# Tuning a minibinder against precorrin-2 dehydrogenase

Target sequence, precorrin-2 dehydrogenase from Aerococcus: MYPVMLDISHWSVLIIGGGRIAERKLQGLIKEAAQVTVLAPRVTERIADWARKGKLIWSQQAYQGPLDLQGYQMIFACTDQAEINQAIAEDLGSGQLINQTGDKRASNFFNMKTINHEGYLIAISSQGQSPAGAKALGESIASYLKDKENRI

Starting sequence, an 85-residue minibinder: DLPKIDVKVTWDEDLAVVSVQINGGKKIIARIPKNGDYKVSFNYGEDGAYSVYMELKKEKDKASLYVEIKDKDGKVVYEKTYEER

Structure prediction before any mutation:
Amino acid sequence: MYPVMLDISHWSVLIIGGGRIAERKLQGLIKEAAQVTVLAPRVTERIADWARKGKLIWSQQAYQGPLDLQGYQMIFACTDQAEINQAIAEDLGSGQLINQTGDKRASNFFNMKTINHEGYLIAISSQGQSPAGAKALGESIASYLKDKENRI
Amino acid sequence: DLPKIDVKVTWDEDLAVVSVQINGGKKIIARIPKNGDYKVSFNYGEDGAYSVYMELKKEKDKASLYVEIKDKDGKVVYEKTYEER
């Protein structure tokens, strides 16, 4: 695993799926990506609100095949149907980044827990061993850093 | 008082590539496959002032793209259907 920071401010990002997992991925993406598109027949109210506020493009249909993936640098496969998520991974073009929720072997990039402190970015990864452990460690580090600020 | 609306459609082999720009703002690019029927929507501008709706329909060998843009009050300020050659 090779950790990197990516500037996605000029990228088009595709989210396939309109549920709560898609919603969590979108929170960070709509602030950073040049364009975000959600491909789903239905979306949560939060996602619909982001669409109404001009934060994303809503493509209102289910995944149909490899043409849906054209033109995106980064793809999140977040449907509740494993067969669809697998088809997306198999249909992926050369040089595209994919995160498939629930299948690490089908993903070629992963989000990390991040903490911003005094202009530094701290990133934490369990490398797929313990998402809960990475979250807990991140919360402990954030609390420690906050306590250090308050003592000054 | 009318917005300057610039919509461009490029018919590629597999996609309709649609560029939308209103009042010199950010260019938004939608990539819509031509292999079926597709509905695409987004709001454009500060606080989503314009609503953009596009519907691609594939008939036998060709696609058509309907584009509709409404302002904040729901008034249609742009409406056009594009036909693939």
């Amino acid at each position: 695993m090779y950790p990197v920071m990516l500037d996605i401010s000029h990228w088009s990002v595709l989210i396939i799926g309109g549920g709560r997992i898609a919603e969590r991925k979108l929170q960070g993406l709509i602030k950073e990506a040049a364009q975000v598109t959600v491909l789903a027949p239905r979306v949560t109210e939060r996602i619909a609100d982001w669409a109404r506020k001009g934060k994303l493009i809503w493509s209102q249909q289910a995944y149909q095949g490899p043409l849906d993936l054209q033109g995106y640098q980064m793809i999140f496969a977040c449907t509740d149907q494993a067969e669809i998520n697998q088809a997306i991974a198999e249909d992926l073009g050369s040089g595209q980044l994919i995160n498939q929720t629930g299948d690490k072997r089908a993903s070629n990039f992963f989000n990390m827990k991040t903490i911003n402190h005094e202009g530094y970015l701290i990133a934490i990864s369990s490398q797929g061993q313990s998402p809960a452990g990475a979250k807990a460690l991140g919360e402990s580090i954030a609390s420690y850093l906050k306590d250090k600020e308050n003592r000054i | 008082d009318l917005p300057k609306i610039d919509v461009k459609v490029t018919w590629d082999e597999d996609l309709a590539v649609v560029s939308v720009q209103i009042n010199g703002g950010k260019k938004i690019i939608a990539r819509i496959p031509k292999n079926g029927d597709y509905k695409v929507s987004f709001n454009y501008g500060e606080d989503g002032a314009y609503s953009v709706y596009m519907e691609l329909k594939k008939e036998k060998d060709k696609a058509s793209l309907y584009v509709e843009i409404k302002d904040k009050d729901g008034k249609v300020v742009y409406e056009k259907t594009y036909e693939e050659r």

The site centres on a target strand running through I57, W58 and S59. Around it lie a helix bearing A51 and R52, a loop with Q60, Q61 and Q64, a helical stretch with L67 and D68, and another strand carrying Q35. The binder lays its fourth strand alongside target W58, while its third strand runs past target Q35 and G71. All structures here are computed, and every effect on binding reflects how a prediction model rated the interface, with nothing measured.

Mutations always refer to the binder. Each mutant is built on and compared with the working design, the best one so far, and its mutations are dropped unless it takes over that role.

## Loops and strands around the site

With D14N+F42G, predicted affinity is higher. Loop residue 14 rests against target L67 before and after, but a neutral amide may suit that hydrophobic neighbour better than a charge. On the fourth strand, the F42 ring lay against target I57, whereas glycine only grazes target A51 and L56. Losing the ring might let the strand settle closer, though neither mutation can be credited alone. This becomes the working design, in which binder R31 also hydrogen-bonds to target S12 and binder N43 pairs with the backbone of target A51.

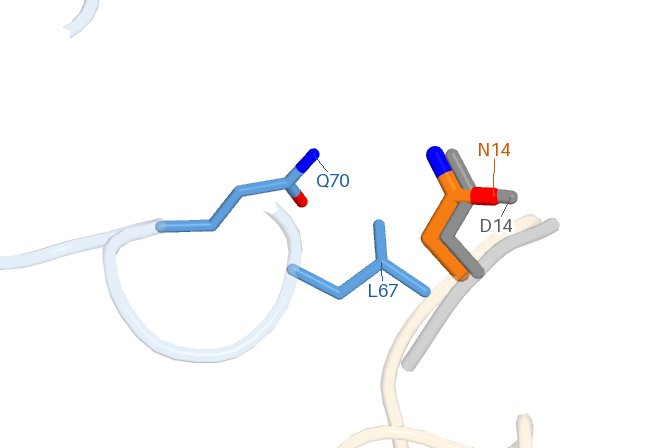
D14N near target L67 and Q70, with the old side chain in gray, the new one in orange and target residues in blue. The close-ups each come from a single predicted structure, whose polar contacts are dashed; the description keeps to bonds found in a majority of the models.

K26Y+K39W scores far below the working design. In its loop, K26 donated a hydrogen bond to the backbone of target A34, while tyrosine merely brushes target G54. On the fourth strand, W39 keeps the main-chain bonds that lysine made to target Q60 and Q61. The lost loop bond is the visible cost, although exchanging flexible, charged side chains for bulky rings could matter at either position.

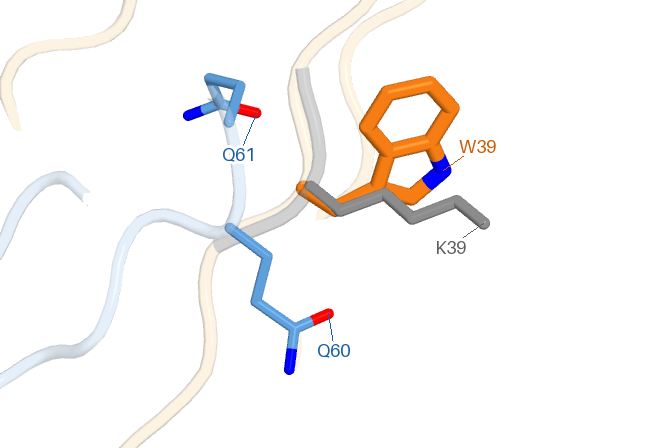
K39W beside target Q60 and Q61.

Predicted binding is reduced by R31E+N35Q. On the third strand, R31 reached target S12 and lay against target G71; the shorter, acidic glutamate only skims target Q70 and G71. In the following loop, Q35 of the binder still touches target L67 and adds a hydrogen bond to target D68. Binder D37 also gains a backbone bond to target Q64, and binder Y38 settles against target Q64 and D68. These gains apparently fail to make up for losing arginine.

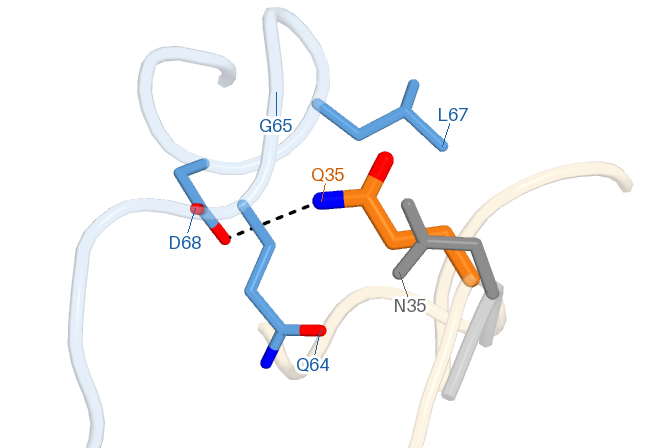
N35Q with target Q64, G65, L67 and D68.

## The patch around target A51 and R52

The modelled interaction gets much weaker with I28T+N43K. I28, on the third strand, had only a glancing contact with target Q35. N43, on the fourth, paired with the backbone of target A51, hydrogen-bonded to the backbone of target R52 and nestled against that residue. The mutant cannot be placed reliably, so its contacts are unknown. A long, positive lysine is plausibly a poor substitute for a compact amide beside an arginine.

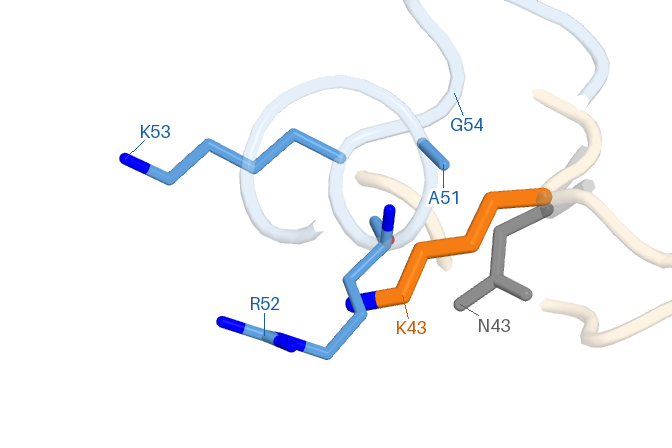
N43K near target A51, R52, K53 and G54, with the mutant laid onto the earlier design's pose.

R31V+N43T is expected to reduce affinity sharply, and the binder adopts a different pose. V31 leaves target S12 and G71 to pair with and lean on target W58. T43 leaves target A51 and R52, bonding instead to target Q61, Q64 and D68 and touching target L67. These contacts belong to a rearranged complex, which suggests that the original residues help fix where the strands lie.

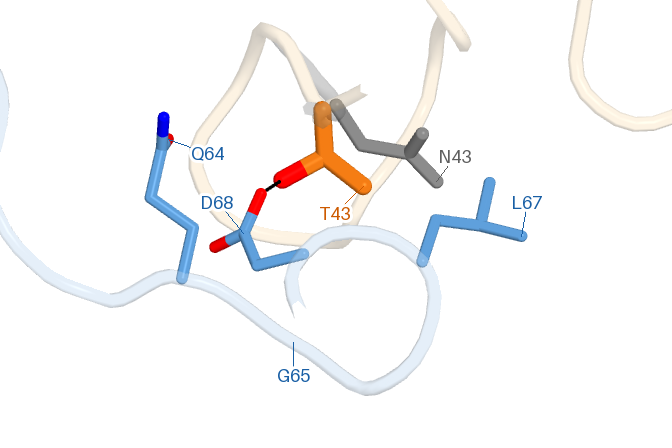
N43T near target Q64, G65, L67 and D68, with the old binder laid onto the new pose.

For N14M+N43L, predicted affinity is far lower, and no dependable binding geometry emerges. Methionine might seem a natural partner for target L67, which N14 touched, but any benefit is hidden here. Leucine is close to asparagine in size yet has no polar group, so its side chain could not bond to the backbone of target R52.

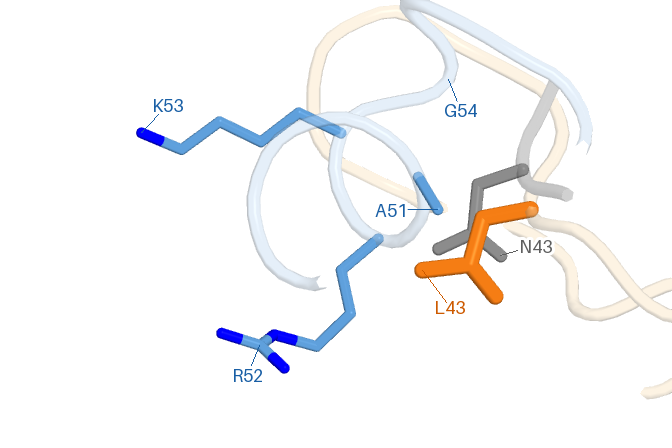
N43L with target A51, R52, K53 and G54.

## Along the fourth strand and its neighbours

D37E+K39R leaves predicted binding essentially unchanged, so the working design stays. Both mutations preserve charge. Loop residue 37 remains at the fringe of target Q61 and Q64. R39 keeps the main-chain bonds to target Q60 and Q61 and now also rests against Q60, with no evident benefit. Because those bonds come from the backbone, a similar side chain can leave them intact.

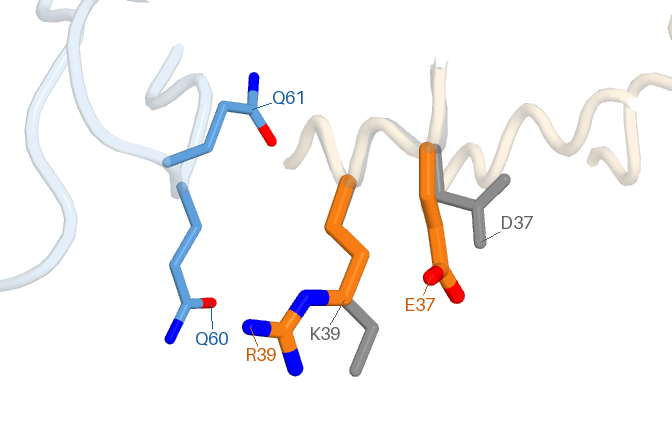
K39R and D37E beside target Q60 and Q61.

A30Q+P33S scores far below the working design and yields an uncertain pose. Both positions are on the third strand, where A30 lightly touched target Q35 and P33 sat against target L67. Glutamine may be too large for the space alanine occupied, while serine gives up proline's nonpolar ring and its restraint on the backbone.

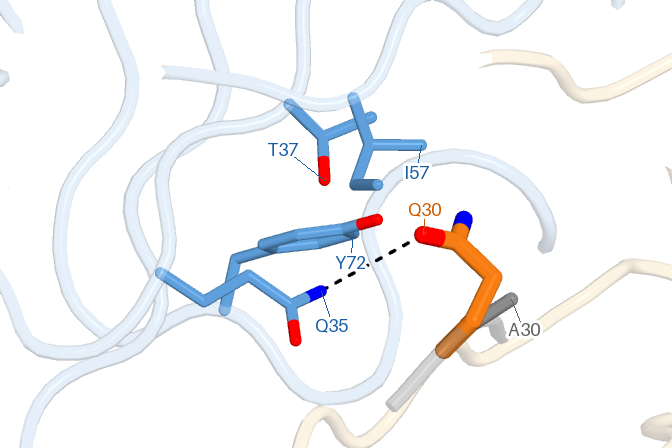
A30Q among target Q35, T37, I57 and Y72.

With S41M+N43M, the modelled interaction weakens greatly, leaving no trustworthy placement. S41 paired backbone to backbone with target W58, in the middle of the fourth strand's contact. Methionine could in principle do the same, but at position 43 it cannot supply the amide that suits the backbone of target R52. The cost of S41M itself remains unresolved.

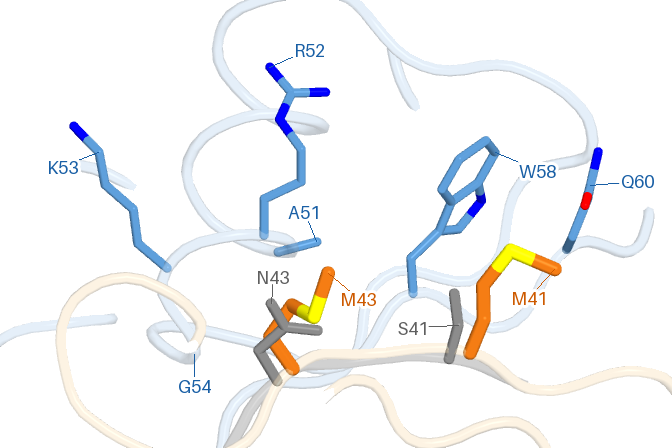
N43M and S41M with target A51, R52, K53, G54, W58 and Q60.

Predicted binding is strongly reduced for Y38N+D47Q, whose position on the target is unclear. At the start of the fourth strand, Y38 lay along target Q61 and hydrogen-bonded to target D68. Asparagine is polar but probably too short to do both. D47, in a loop, only grazed target R52 and K53, although neutralising it could remove some attraction to those positive residues.

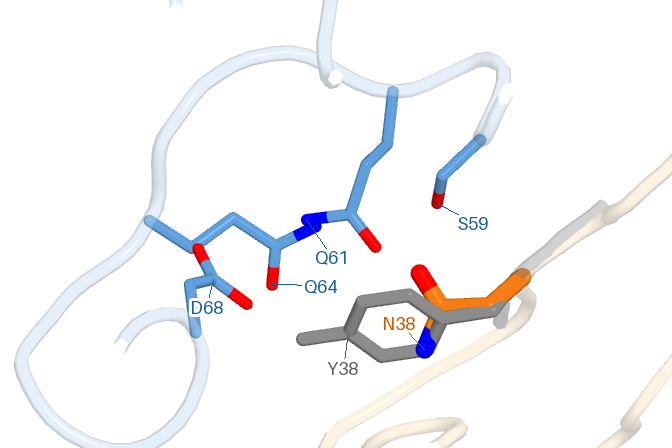
Y38N with target S59, Q61, Q64 and D68.

I28F+N43F gives a much lower predicted affinity, again without a reliable pose. One aromatic ring replaces the isoleucine that skimmed target Q35, and another replaces the asparagine bonded to target A51 and R52. Extra hydrophobic bulk seems a poor exchange where the partners are polar backbone groups, though either mutation could contribute.

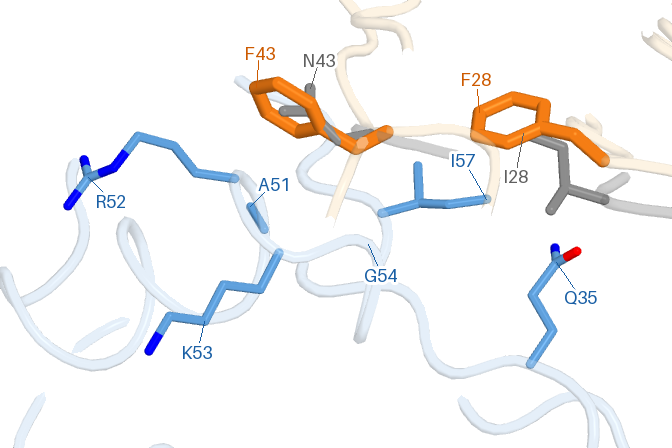
N43F and I28F with target Q35, A51, R52, K53, G54 and I57.

## The third strand and nearby positions

I29S+R31Q scores below the working design. S29 preserves the main-chain hydrogen bond that isoleucine made to target Q35. Q31 loses the bond to target S12 and makes only faint contact with target Q70, G71 and Y72. Glutamine is neutral, so its similar behaviour to glutamate suggests that reach matters here as well as charge.

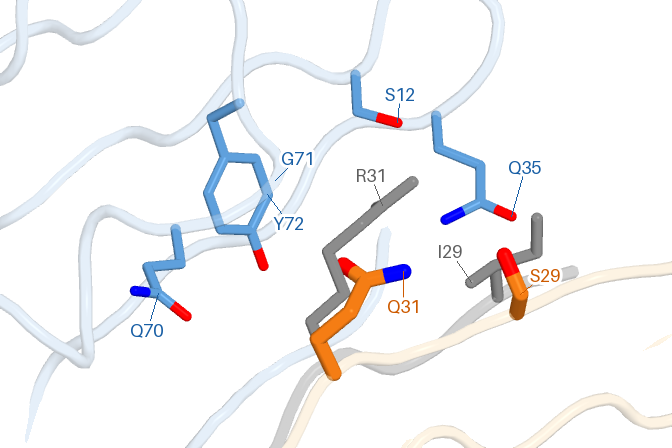
R31Q and I29S with target S12, Q35, Q70, G71 and Y72.

The modelled interaction is far weaker for I29M+R31Q, which finds no convincing pose. Arginine's link to target S12 is again removed, and the only difference from the previous mutant is methionine in place of serine at position 29. Alongside Q31, then, methionine fares worse. The original contact with target Q35 used the backbone, so it does not explain why.

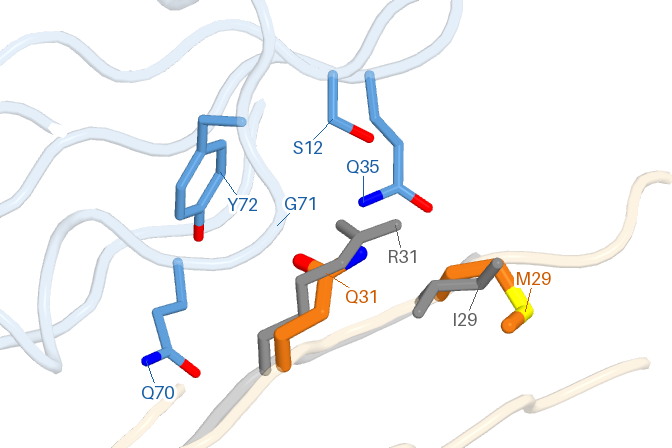
R31Q and I29M with target S12, Q35, Q70, G71 and Y72.

A30S+Y38D is expected to reduce affinity greatly, and its contacts cannot be assigned with confidence. Serine adds just a hydroxyl near target Q35. Aspartate is the more drastic change: it removes the ring that lay on target Q61 and puts a short, negative side chain where tyrosine bonded to target D68. Repulsion between the acids is a plausible cause.

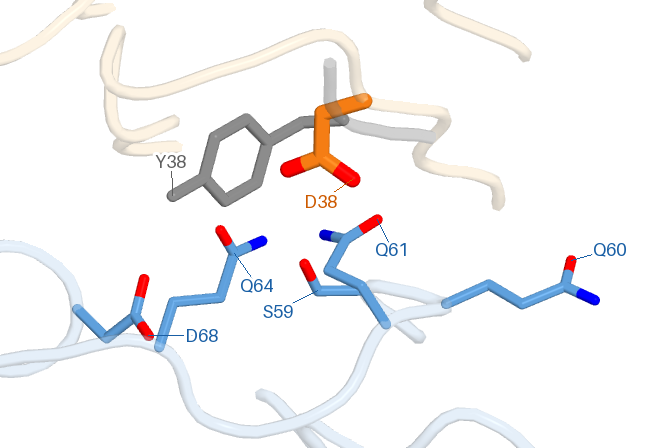
Y38D near target S59, Q60, Q61, Q64 and D68, with the mutant laid onto the earlier design's pose.

Predicted affinity drops steeply with I28F+Y38F, and the pose is unresolved. Phenylalanine at position 38 keeps a ring for target Q61 but lacks the hydroxyl that bonded to target D68. This hints that the polar tip matters. However, I28F, near target Q35, also appeared in an earlier low-scoring mutant and may share the blame.

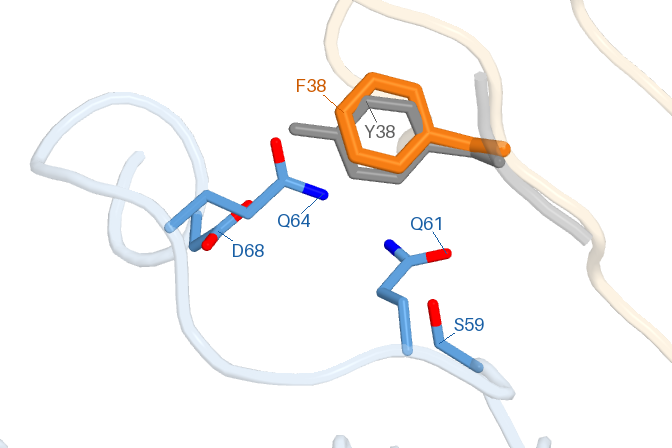
Y38F with target S59, Q61, Q64 and D68.

R31P+P33A scores well below the working design, a large predicted loss. P31 sits against target G71 and Y72 and makes a backbone bond to Y72, but loses the bond to target S12. A33 still touches target L67, and binder Y38 gains contact with target D68. Besides the missing arginine, moving a proline along the strand may strain its backbone.

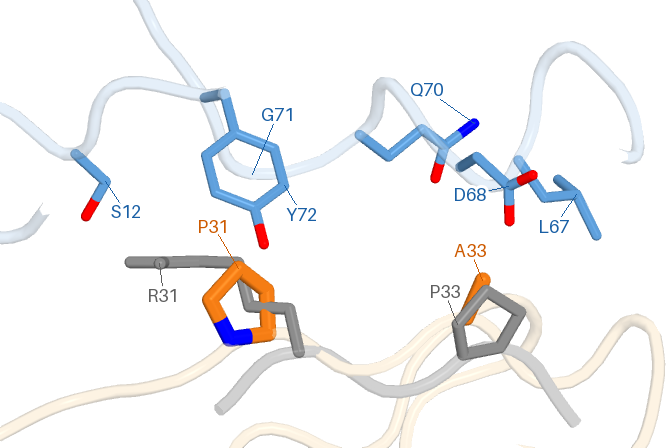
R31P and P33A with target S12, L67, D68, Q70, G71 and Y72.

With R31Y+N43F, predicted binding is greatly reduced. Both rings find a surface, Y31 against target G71 and Y72, and F43 against target A51 and R52. Yet the hydrogen bonds to target S12, A51 and R52 are gone. Covering these patches appears to be no substitute for satisfying their polar groups.

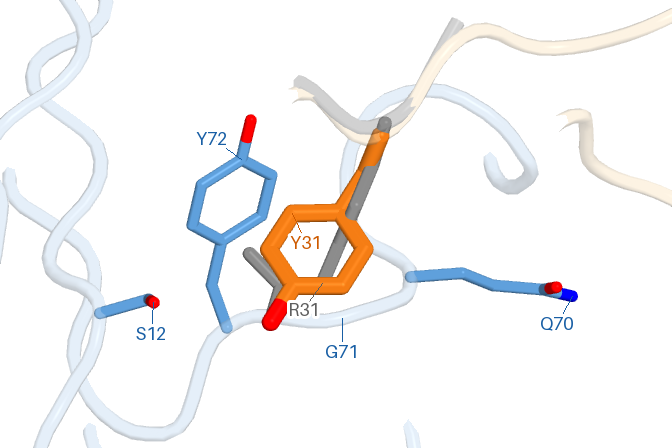
R31Y with target S12, Q70, G71 and Y72.

## Beside target D68 and Q35

G36S+Y38R is expected to enhance affinity. Loop residue G36 had no lasting contact with the target, whereas serine hydrogen-bonds to target Q64. R38 lies along target Q61 as tyrosine did and turns the hydrogen bond with target D68 into a salt bridge. Arginine offers both length and a hydrogen-bond donor at its tip, a combination that asparagine, aspartate and phenylalanine lack. Either mutation may contribute, and both enter the working design.

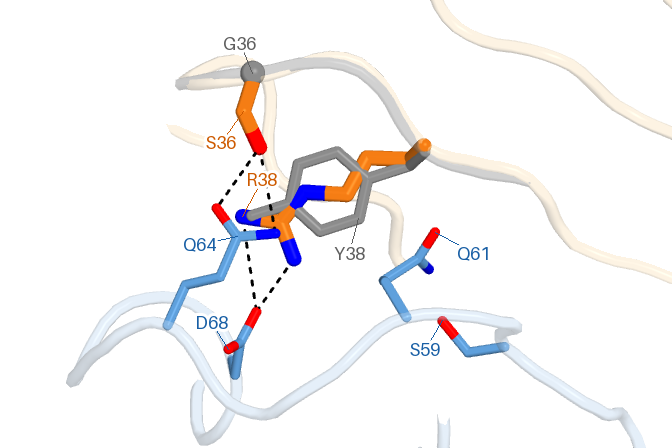
Y38R and G36S with target S59, Q61, Q64 and D68.

The modelled interaction gets much weaker with T10N+I29P. Position 10, on the first strand, makes no steady contact with the target before or after. P29 rests against target Q35 but loses the main-chain hydrogen bond to it, and binder I28 gains contact with target I57. Proline has no backbone NH and fits strands poorly, making it the likelier cause.

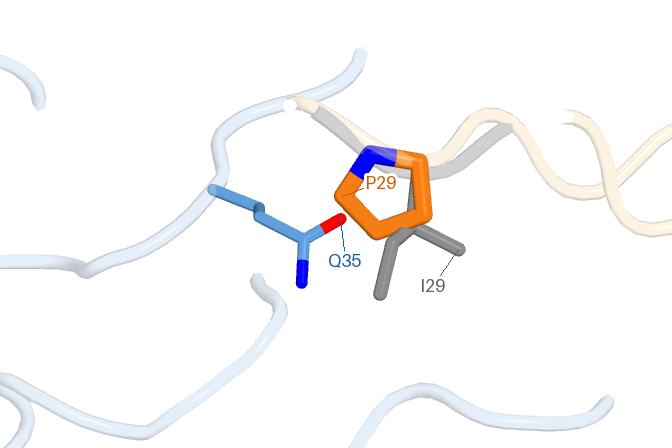
I29P beside target Q35.

## What the target wants from a binder

The best design overall carries D14N+F42G+G36S+Y38R. It scores far above the starting design, and its interface is predicted with confidence.

Final sequence: DLPKIDVKVTWDENLAVVSVQINGGKKIIARIPKNSDRKVSGNYGEDGAYSVYMELKKEKDKASLYVEIKDKDGKVVYEKTYEER

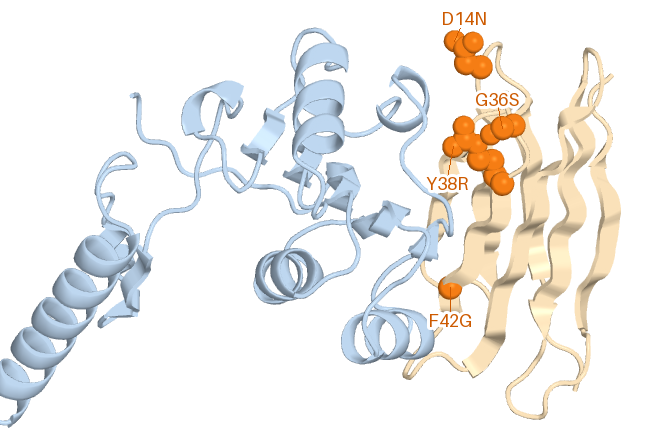
The whole final complex, with the target in pale blue, the binder in pale orange and the side chains that differ from the start as orange spheres.

The predictions favor a binder that pairs its backbone with the target's exposed strand. Binder K39, S41 and N43 bond to the main chain of target Q60, W58 and A51 respectively, with binder V40 against target S59 and glycine accepted at position 42. On the third strand, binder position 29 should keep its backbone bond to target Q35, which argues against proline.

Around this pairing, they favor polar side chains of the right reach: a compact asparagine at binder position 43 for the backbone of target R52, arginine at 31 for target S12, and a long, positive arginine at 38 for target D68. Binder S36 adds a bond to target Q64, and binder K26 one to the backbone of target A34. Target L67 is covered by the uncharged binder residues N14, P33 and N35.

The changes to avoid are replacing binder R31 or N43, putting a short or acidic residue at 38, and trading hydrogen bonds for hydrophobic bulk. Since the mutations came in pairs, these position-by-position preferences are inferences, and whether any of the designs really binds remains unknown.